# Side-chain edits in a minibinder against a Streptomyces serine/threonine protein kinase

The target is a serine/threonine protein kinase from Streptomyces.

Target sequence (possibly a single domain): MDDPFGFSFAVPDTWAREGVKNGTQVTYAGSTGLEHLQVGVIAAAGYTSYDNFLTLEATARRKNDGYRRIRLERNTFQGRDGAVWEYTYTDEAGRLVHARDQGYVAANGTEYAILVVGHDDVWDSGLADIHQVALDTWDLT

Starting binder sequence: GIKLTEKDIEYALNRALAHGEFEPGKITKIAIRKDGEIFIFEIKANTIEELREKLKEEVKKFN

In silico complex, binder last:
Amino acid sequence: MDDPFGFSFAVPDTWAREGVKNGTQVTYAGSTGLEHLQVGVIAAAGYTSYDNFLTLEATARRKNDGYRRIRLERNTFQGRDGAVWEYTYTDEAGRLVHARDQGYVAANGTEYAILVVGHDDVWDSGLADIHQVALDTWDLT
Amino acid sequence: GIKLTEKDIEYALNRALAHGEFEPGKITKIAIRKDGEIFIFEIKANTIEELREKLKEEVKKFN
């Protein structure tokens, strides 16, 4: 997918772009409801993706019942310093949700965060691969 | 004490928006990290502009 917001990546053909939210976020929704990929964009990032994920986790712990960190770690993404944040929580409908977010700061100073969210029971059977394929094909256009 | 600036406010707001935290009419939890500390503000707003204005007000009280 070549997104008009300035990046490209592969997602399943049945997933549809839902447009830009708040000038900062693009969502690609799966056909089954809860499952989606979102890209968050922060221009002129002043912090590392690791620091930003730690900050976001503080609110996630307050907001979500049953929040559980799987990992929150520095890594390297496309030769740049990045971080991965993986966690589960129980949503307001009682569903166990699984999320994995990969962030990095690009050469232009913009932070991108590439997140997949969905039901935990289909994470290992599909969603994890969808996230990895999007990451493996990620490119700035 | 730690003082939070306009720059801290804008960055925290942008981070929360990029992560999809804002929904009109609901409480938004916005964390600001400064000097190793995290401060969380809880704000109900119907628009992003109202959210920004209320966050500025809460930070002013904090400072």

All structures and effects on binding described here are computational predictions, not measurements.

## The first helix beside target Y47

Step 1 makes the binder edit Y11G, and the modelled interface deteriorates. Y11, in the binder's first helix, lies against target I42, A45, Y47 and N52 and hydrogen bonds to N52. Glycine has no side chain and only grazes A45. Binder H19 gains a backbone hydrogen bond with target Q25, and binder E23 a salt bridge with target K21, but these apparently do not make up for the missing ring. The starting design remains the running best.

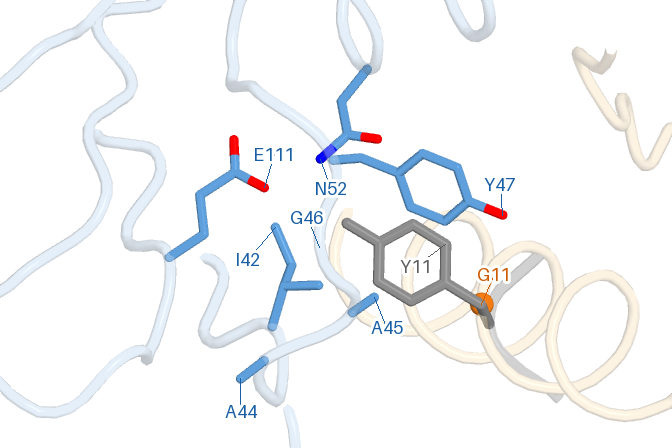
Y11G is shown near target I42, A45, Y47 and N52, with the old side chain in gray, the new residue in orange and target residues in blue. The close-ups each come from a single predicted structure, whose polar contacts are dashed; the text goes by what most predictions agree on, which may be fewer bonds.

With Y11R+T47S, step 2 leaves the modelled interface about level, and neither edit is kept. R11 gives up the tyrosine's contacts with target I42 and N52, but runs along A45, G46 and Y47 and hydrogen bonds to the A45 backbone. Binder R33 gains packing and a backbone hydrogen bond with target Y47, while binder R15 loses its packing against target T55. Binder loop position 47 has no stable target contact in either form. Arginine's long chain and polar tip seem a fair exchange for tyrosine.

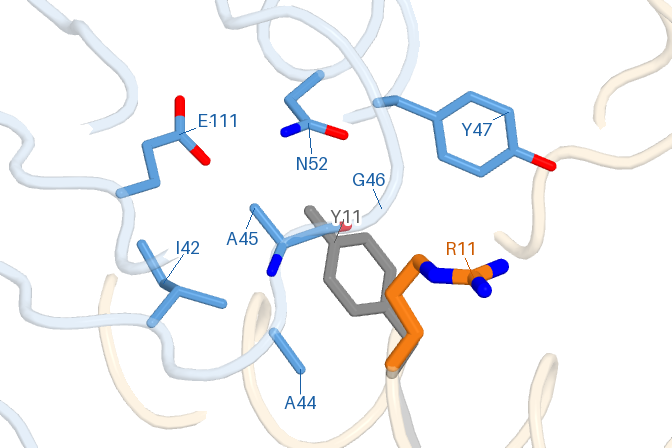
Y11R is shown with target I42, A45, G46, Y47 and N52.

Step 3, Y11Q+R33K, underperforms the running best in silico. Q11 only brushes target A45, G46 and Y47, and the hydrogen bond to N52 is gone. On the binder's first strand, K33 preserves the arginine's salt bridge with target D51 and adds a backbone hydrogen bond with Y47, but no longer rests on T55. Reduced packing at either site could account for the decline.

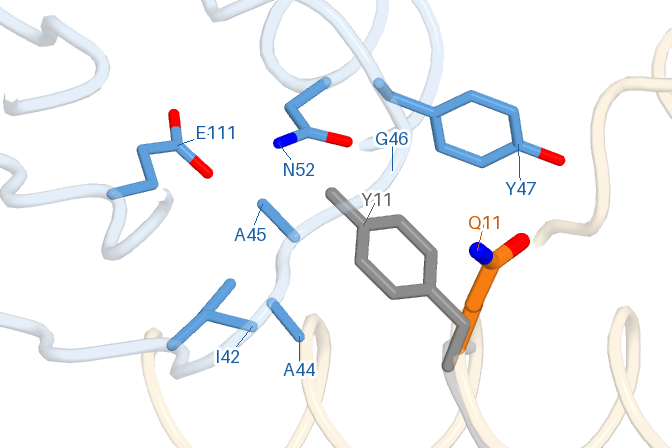
Y11Q is shown with target A45, G46, Y47 and N52.

## The binder strands and the target helix around T59

In step 4, I30K+I40H makes the modelled interface deteriorate sharply. I40, on the binder's second strand, normally sits against target A58, T59 and R62, while I30 on the first strand makes only slight contact with T59. The edited binder cannot be placed reliably, so its contacts are unknown. Exchanging branched hydrocarbons for polar side chains may disturb this packing or the binder's own fold.

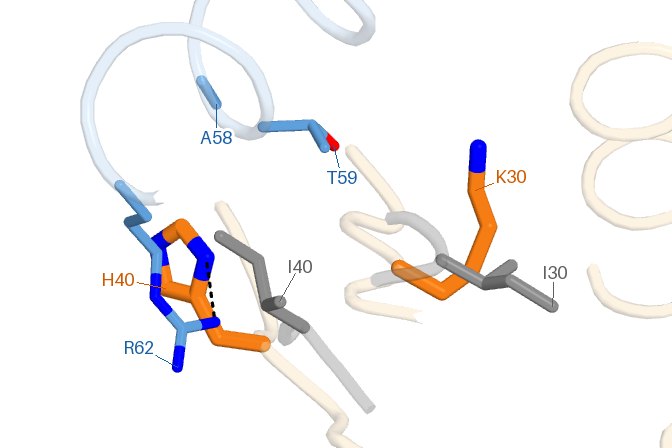
I40H and I30K are shown with target A58, T59 and R62.

Step 5 introduces E42Y alone, which underperforms in silico. E42, on the binder's second strand, scarcely reaches target R62, whereas tyrosine hydrogen bonds to it. The contacts do not explain the result, although removing a negative charge near R62 may contribute. An added hydrogen bond does not guarantee a better prediction.

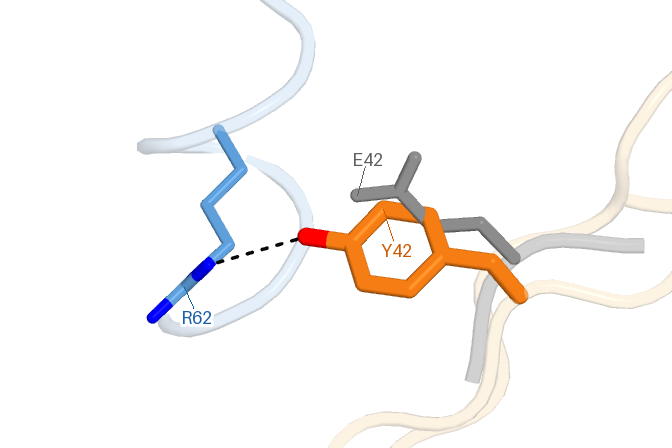
E42Y is shown beside target R62.

E21Q+A31I, in step 6, underperforms by a wide margin in silico. In the running best, binder loop residue E21 forms a salt bridge with target K63, and A31 on the first strand fits against target T55. No dependable bound arrangement emerges after the edits. Glutamine removes the charge and isoleucine may be too bulky for the space alanine fills, but their effects cannot be separated.

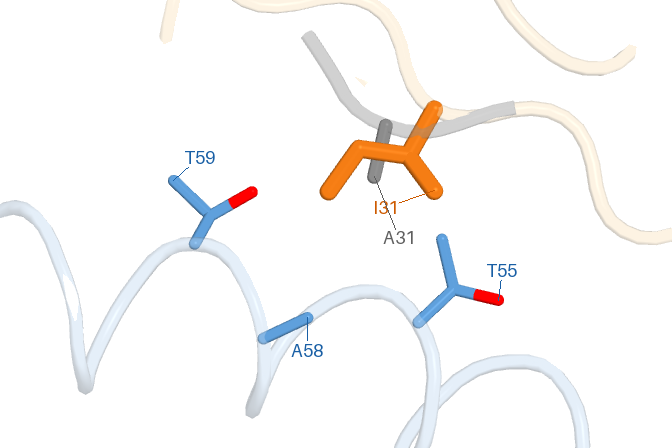
A31I is shown with target T55, A58 and T59.

## The first helix and adjoining loop around target L56

Step 7 combines D8M+H19V, and the modelled interface deteriorates greatly. Both positions lie in the binder's first helix. D8 has only a glancing contact with target Y47, whereas H19 leans on target L56 and makes a backbone hydrogen bond with Q38. The new complex is too uncertain to inspect. H19V is the likelier cause, since it alters the more engaged residue and valine is poorly suited to helices, but it is not tested alone.

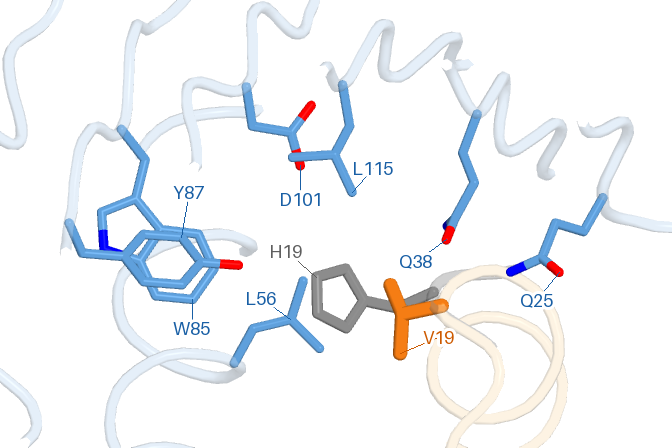
H19V is shown with target Q38, L56, W85 and Y87.

Step 8 tests E21Y+A31I, which heavily underperforms in silico. The charge that binder E21 offers target K63 is again removed, the small side chain facing target T55 is again enlarged, and no reliable placement results. A31I is shared with step 6, which makes crowding plausible, but the loss of the acid is shared too.

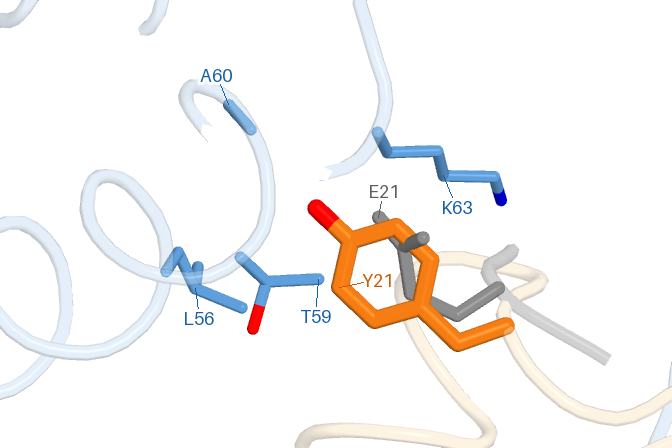
E21Y is shown with target L56, T59, A60 and K63.

The edits of step 9, R15W+I40L, bring a large deterioration of the modelled interface. From the first helix, binder R15 stretches across target I42, N52, T55 and L56 and hydrogen bonds to N52. A rigid indole may be unable to follow that path, and leucine may fit target A58, T59 and R62 differently from isoleucine. Both ideas remain inferences, because the variant has no trustworthy bound structure.

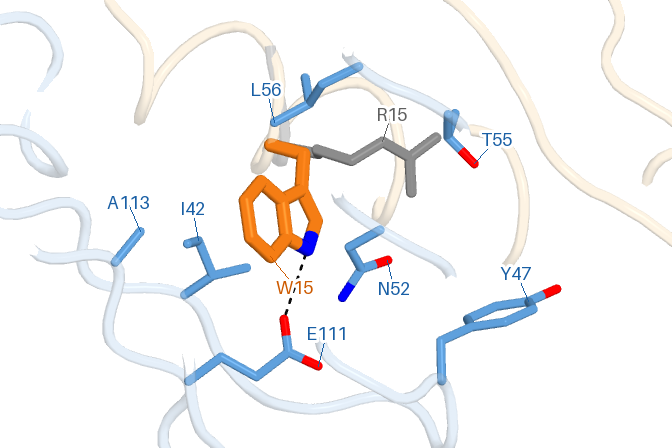
R15W is shown with target I42, N52, T55 and L56.

## The first helix and the faces of the strands

Step 10 pairs Y11R+I40A, and the design strongly underperforms in silico. Its position on the target is unresolved. Because Y11R is tolerated in step 2, suspicion falls on I40A, whose methyl group would cover much less of target A58, T59 and R62 than isoleucine does. An effect peculiar to the combination is also possible.

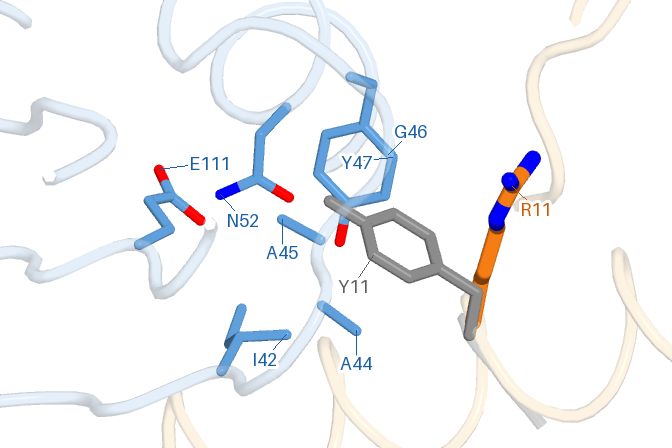
Y11R is shown near target A44, A45, G46 and Y47.

I38V, the only edit in step 11, performs about the same as the running best in silico and is not retained. I38, on the binder's second strand, rests against target A58, and the shorter valine hardly reaches it. This contact appears able to spare a carbon at little cost.

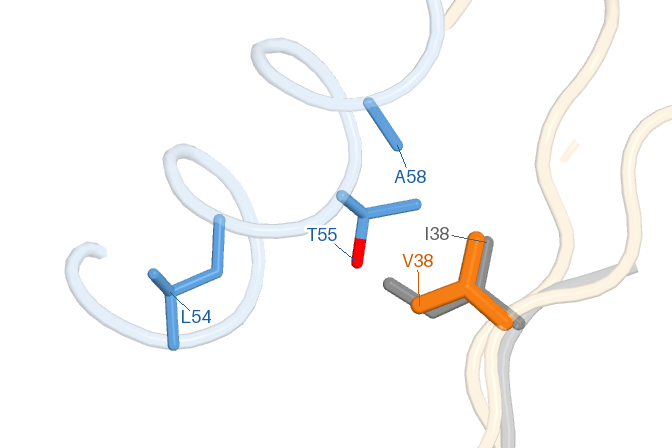
I38V is shown with target L54, T55 and A58.

Under A18S+E42Y in step 12, the modelled interface deteriorates severely. Binder A18, in the first helix, nestles against target G40 and I42 and makes backbone hydrogen bonds with T24 and Q25. The variant yields no credible complex for comparison. E42Y alone causes a smaller decline in step 5, so A18S probably adds to the damage, perhaps because this close approach leaves little room for a hydroxyl.

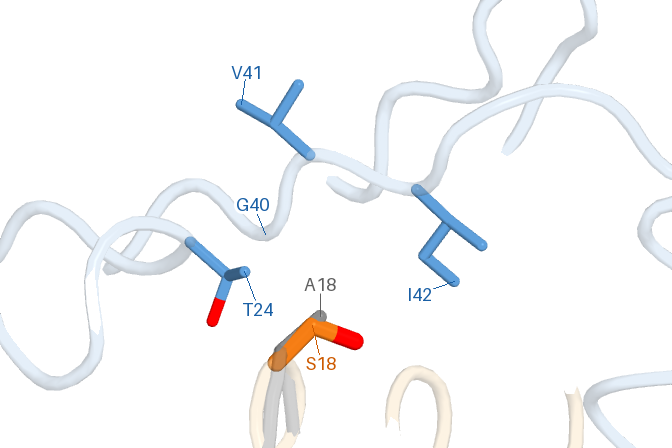
A18S is shown with target T24, G40, V41 and I42.

Step 13 applies Y11R+I32L, with essentially no net change in the quality of the modelled interface. In place of the tyrosine's broad contacts, R11 lies against target G46, while position 32 on the first strand has no persistent target contact before or after. As in step 2, binder R33 gains packing and a backbone hydrogen bond with target Y47, and binder R15 loses packing with T55. The gains and losses seem to cancel, and the edits are dropped.

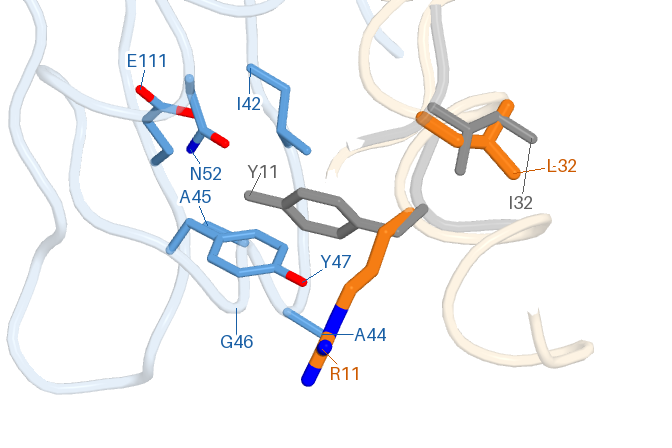
Y11R and I32L are shown with target A45, G46, Y47 and N52.

In step 14, H19T+I40D falls far short of the running best in silico. Where the variant would sit is uncertain. Threonine removes the ring that binder H19 sets against target L56, and aspartate puts a charge where I40 covers target A58, T59 and R62. Either could be responsible, and any attraction to R62 is evidently not enough. The starting design is still the running best.

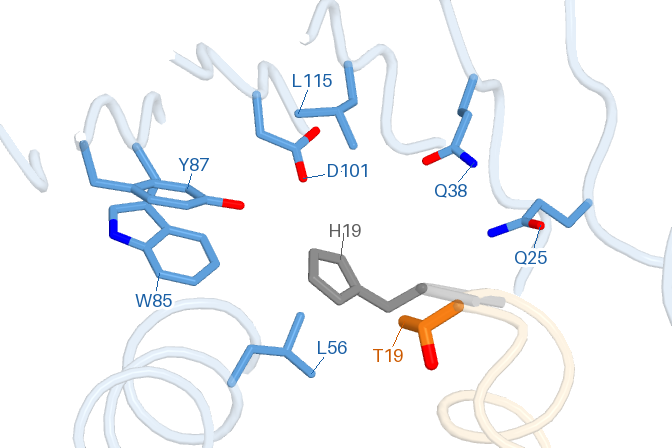
H19T is shown with target Q38, L56, W85 and Y87.

## The loop at target K63 and the helix between target Y47 and T24

Step 15 makes the edit E21D, and the modelled interface improves. Both glutamate and aspartate form a salt bridge from the binder loop to target K63, so the contacts alone do not explain the gain. The shorter acid has fewer rotatable bonds and may hold the same pairing at a lower cost in flexibility, or may suit the loop's shape better. D21 is carried forward in the new running best.

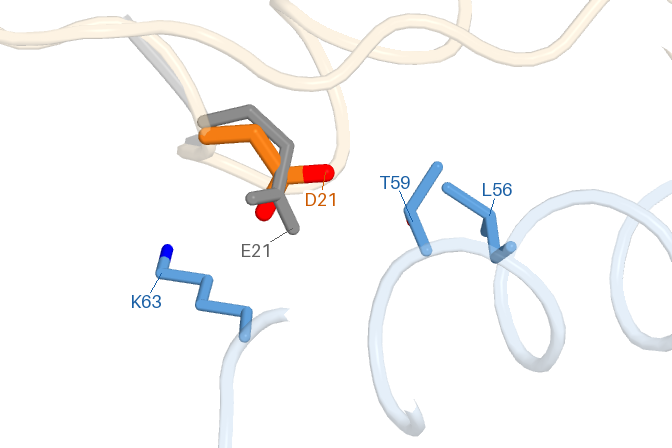
E21D is shown with target L56, T59 and K63.

Y11Q+L17T, added in step 16, outperforms that design in silico. Q11 keeps packing against target Y47 but loses the tyrosine's other contacts. Further along the first helix, T17 touches target N22 as leucine did, and a side-chain hydrogen bond to T24 replaces the backbone one. Binder N14 now meets target I42 as binder R15 leaves it, binder A18 settles against target T24, and binder H19 hydrogen bonds to target Y87.

Since Y11Q is part of a decline in step 3, L17T is the more plausible source of the gain, and a small hydroxyl-bearing residue suits the polar surface of target N22 and T24. Neither edit is isolated, however. Both join the running best.

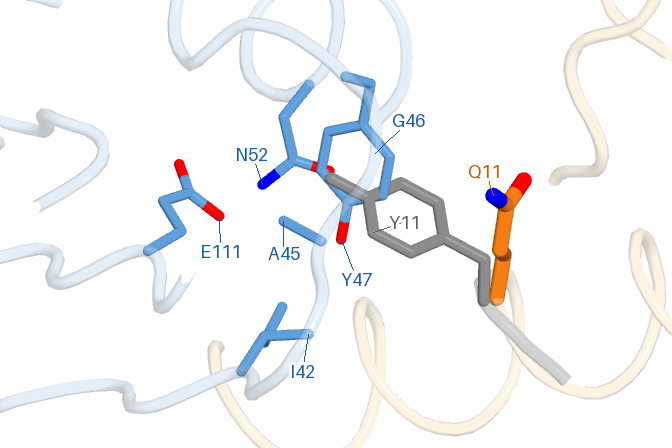
Y11Q is shown with target I42, A45, Y47 and N52.

Step 17 introduces Q11K+D21H, and the modelled interface deteriorates steeply. K11 loses the packing against target Y47 and only skims A45 and G46. H21 lies against target L56 and gives up the salt bridge to K63. Binder H19 gains a hydrogen bond to target N52 but loses its contacts with W85 and Y87, and binder N14 leaves target I42. The result agrees with steps 6 and 8 in suggesting that position 21 needs an acid, though each includes a second edit. The running best keeps Q11 and D21.

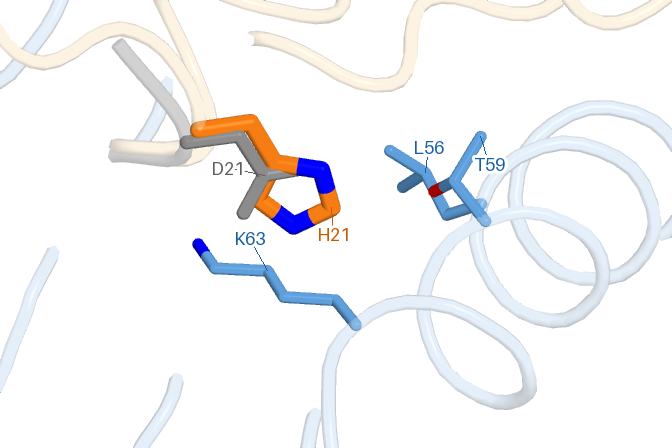
D21H is shown with target L56, T59 and K63.

With Q11R+A16M in step 18, the design outperforms the running best in silico. R11 trades glutamine's packing against target Y47 for light contact along A44, A45, G46 and Y47. M16, also in the first helix, has no stable target contact, and neither did the alanine.

Elsewhere, binder K26 gains a salt bridge with target E92, and binder N14 shifts from target I42 to T24. Binder R33 gains a backbone hydrogen bond with target Y47 while losing packing against T55, and binder I48 leaves target N22. The edited residues' own contacts do not explain the gain, which may reflect a small change in how the whole binder sits. Both edits are carried forward.

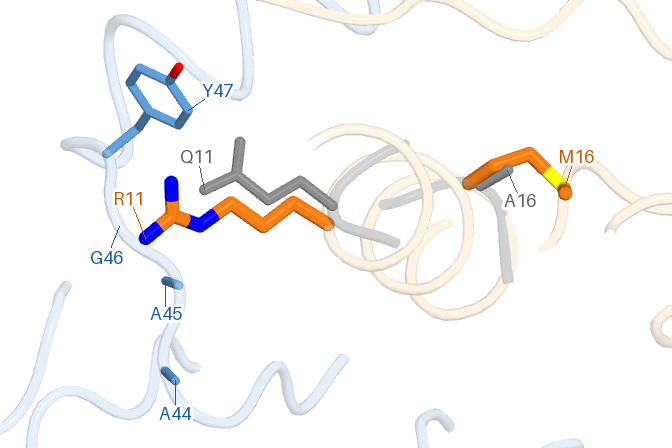
Q11R and A16M are shown with target A44, A45, G46 and Y47.

Step 19 tests R11Q+T17L, which underperforms in silico by a large margin. Q11 recovers its packing against target Y47, and binder R33 again rests on target T55. L17, however, loses threonine's hydrogen bond to target T24 and only grazes N22, T24 and Q25. Binder N14 and A18 also stop packing against T24, and binder H19 loses its hydrogen bond to target Y87. This partly mirrors step 16 and suggests that T17 helps seat this end of the helix, although the loss of R11 may contribute. Neither edit is kept.

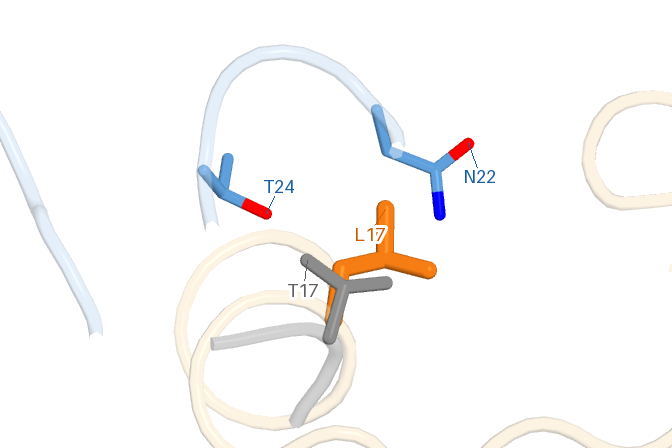
T17L is shown with target N22 and T24.

## The interface as a whole

The best design overall is that of step 18. It differs from the start by Y11R+A16M+L17T+E21D, far outperforms it in silico, and has a confidently predicted interface.

Final binder sequence: GIKLTEKDIERALNRMTAHGDFEPGKITKIAIRKDGEIFIFEIKANTIEELREKLKEEVKKFN

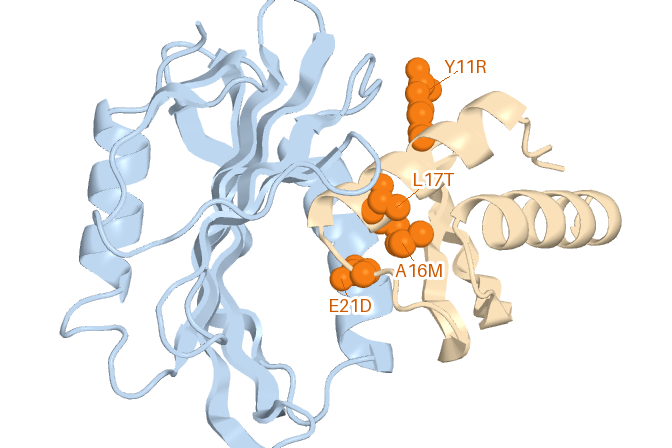
The final complex is shown with the target in pale blue, the binder in pale orange and the side chains that differ from the start as orange spheres.

The predictions favor a first helix that fits closely around target T24 and L56. At binder position 17 they favor threonine, which hydrogen bonds to T24, and at 18 a small alanine against T24, G40 and I42. Binder H19 supplies a polar ring that contacts target L56 and W85 and hydrogen bonds to Y87, while the long, flexible R15 spans target N52, T55 and L56. Designs with tryptophan at binder position 15, serine at 18, or valine or threonine at 19 fare much worse, always alongside another edit.

Along the target helix, the predictions favor nonpolar packing flanked by complementary charges. Binder I40 covers target A58, T59 and R62, supported by binder K29 and I38, of which I38 tolerates valine. Binder R33 pairs with target D51 at one end, and an acid at position 21, preferably aspartate, pairs with target K63 at the other. Binder K26 adds a salt bridge to target E92, although binder E23 leaves a like charge near that same residue. Every design that removes the acid at 21, replaces I40 or enlarges A31 deteriorates greatly, so these edits are best avoided even though none is tested alone. Tyrosine at binder position 42 is unfavorable by itself.

Binder position 11 is more permissive: the predictions accept tyrosine or arginine beside the target's A45 to Y47 loop, give mixed results with glutamine, and disfavor glycine. Overall they favor a substantial side chain there, small close-fitting residues at 17 and 18, arginine at 15, histidine at 19, a short acid at 21 and isoleucine at 40.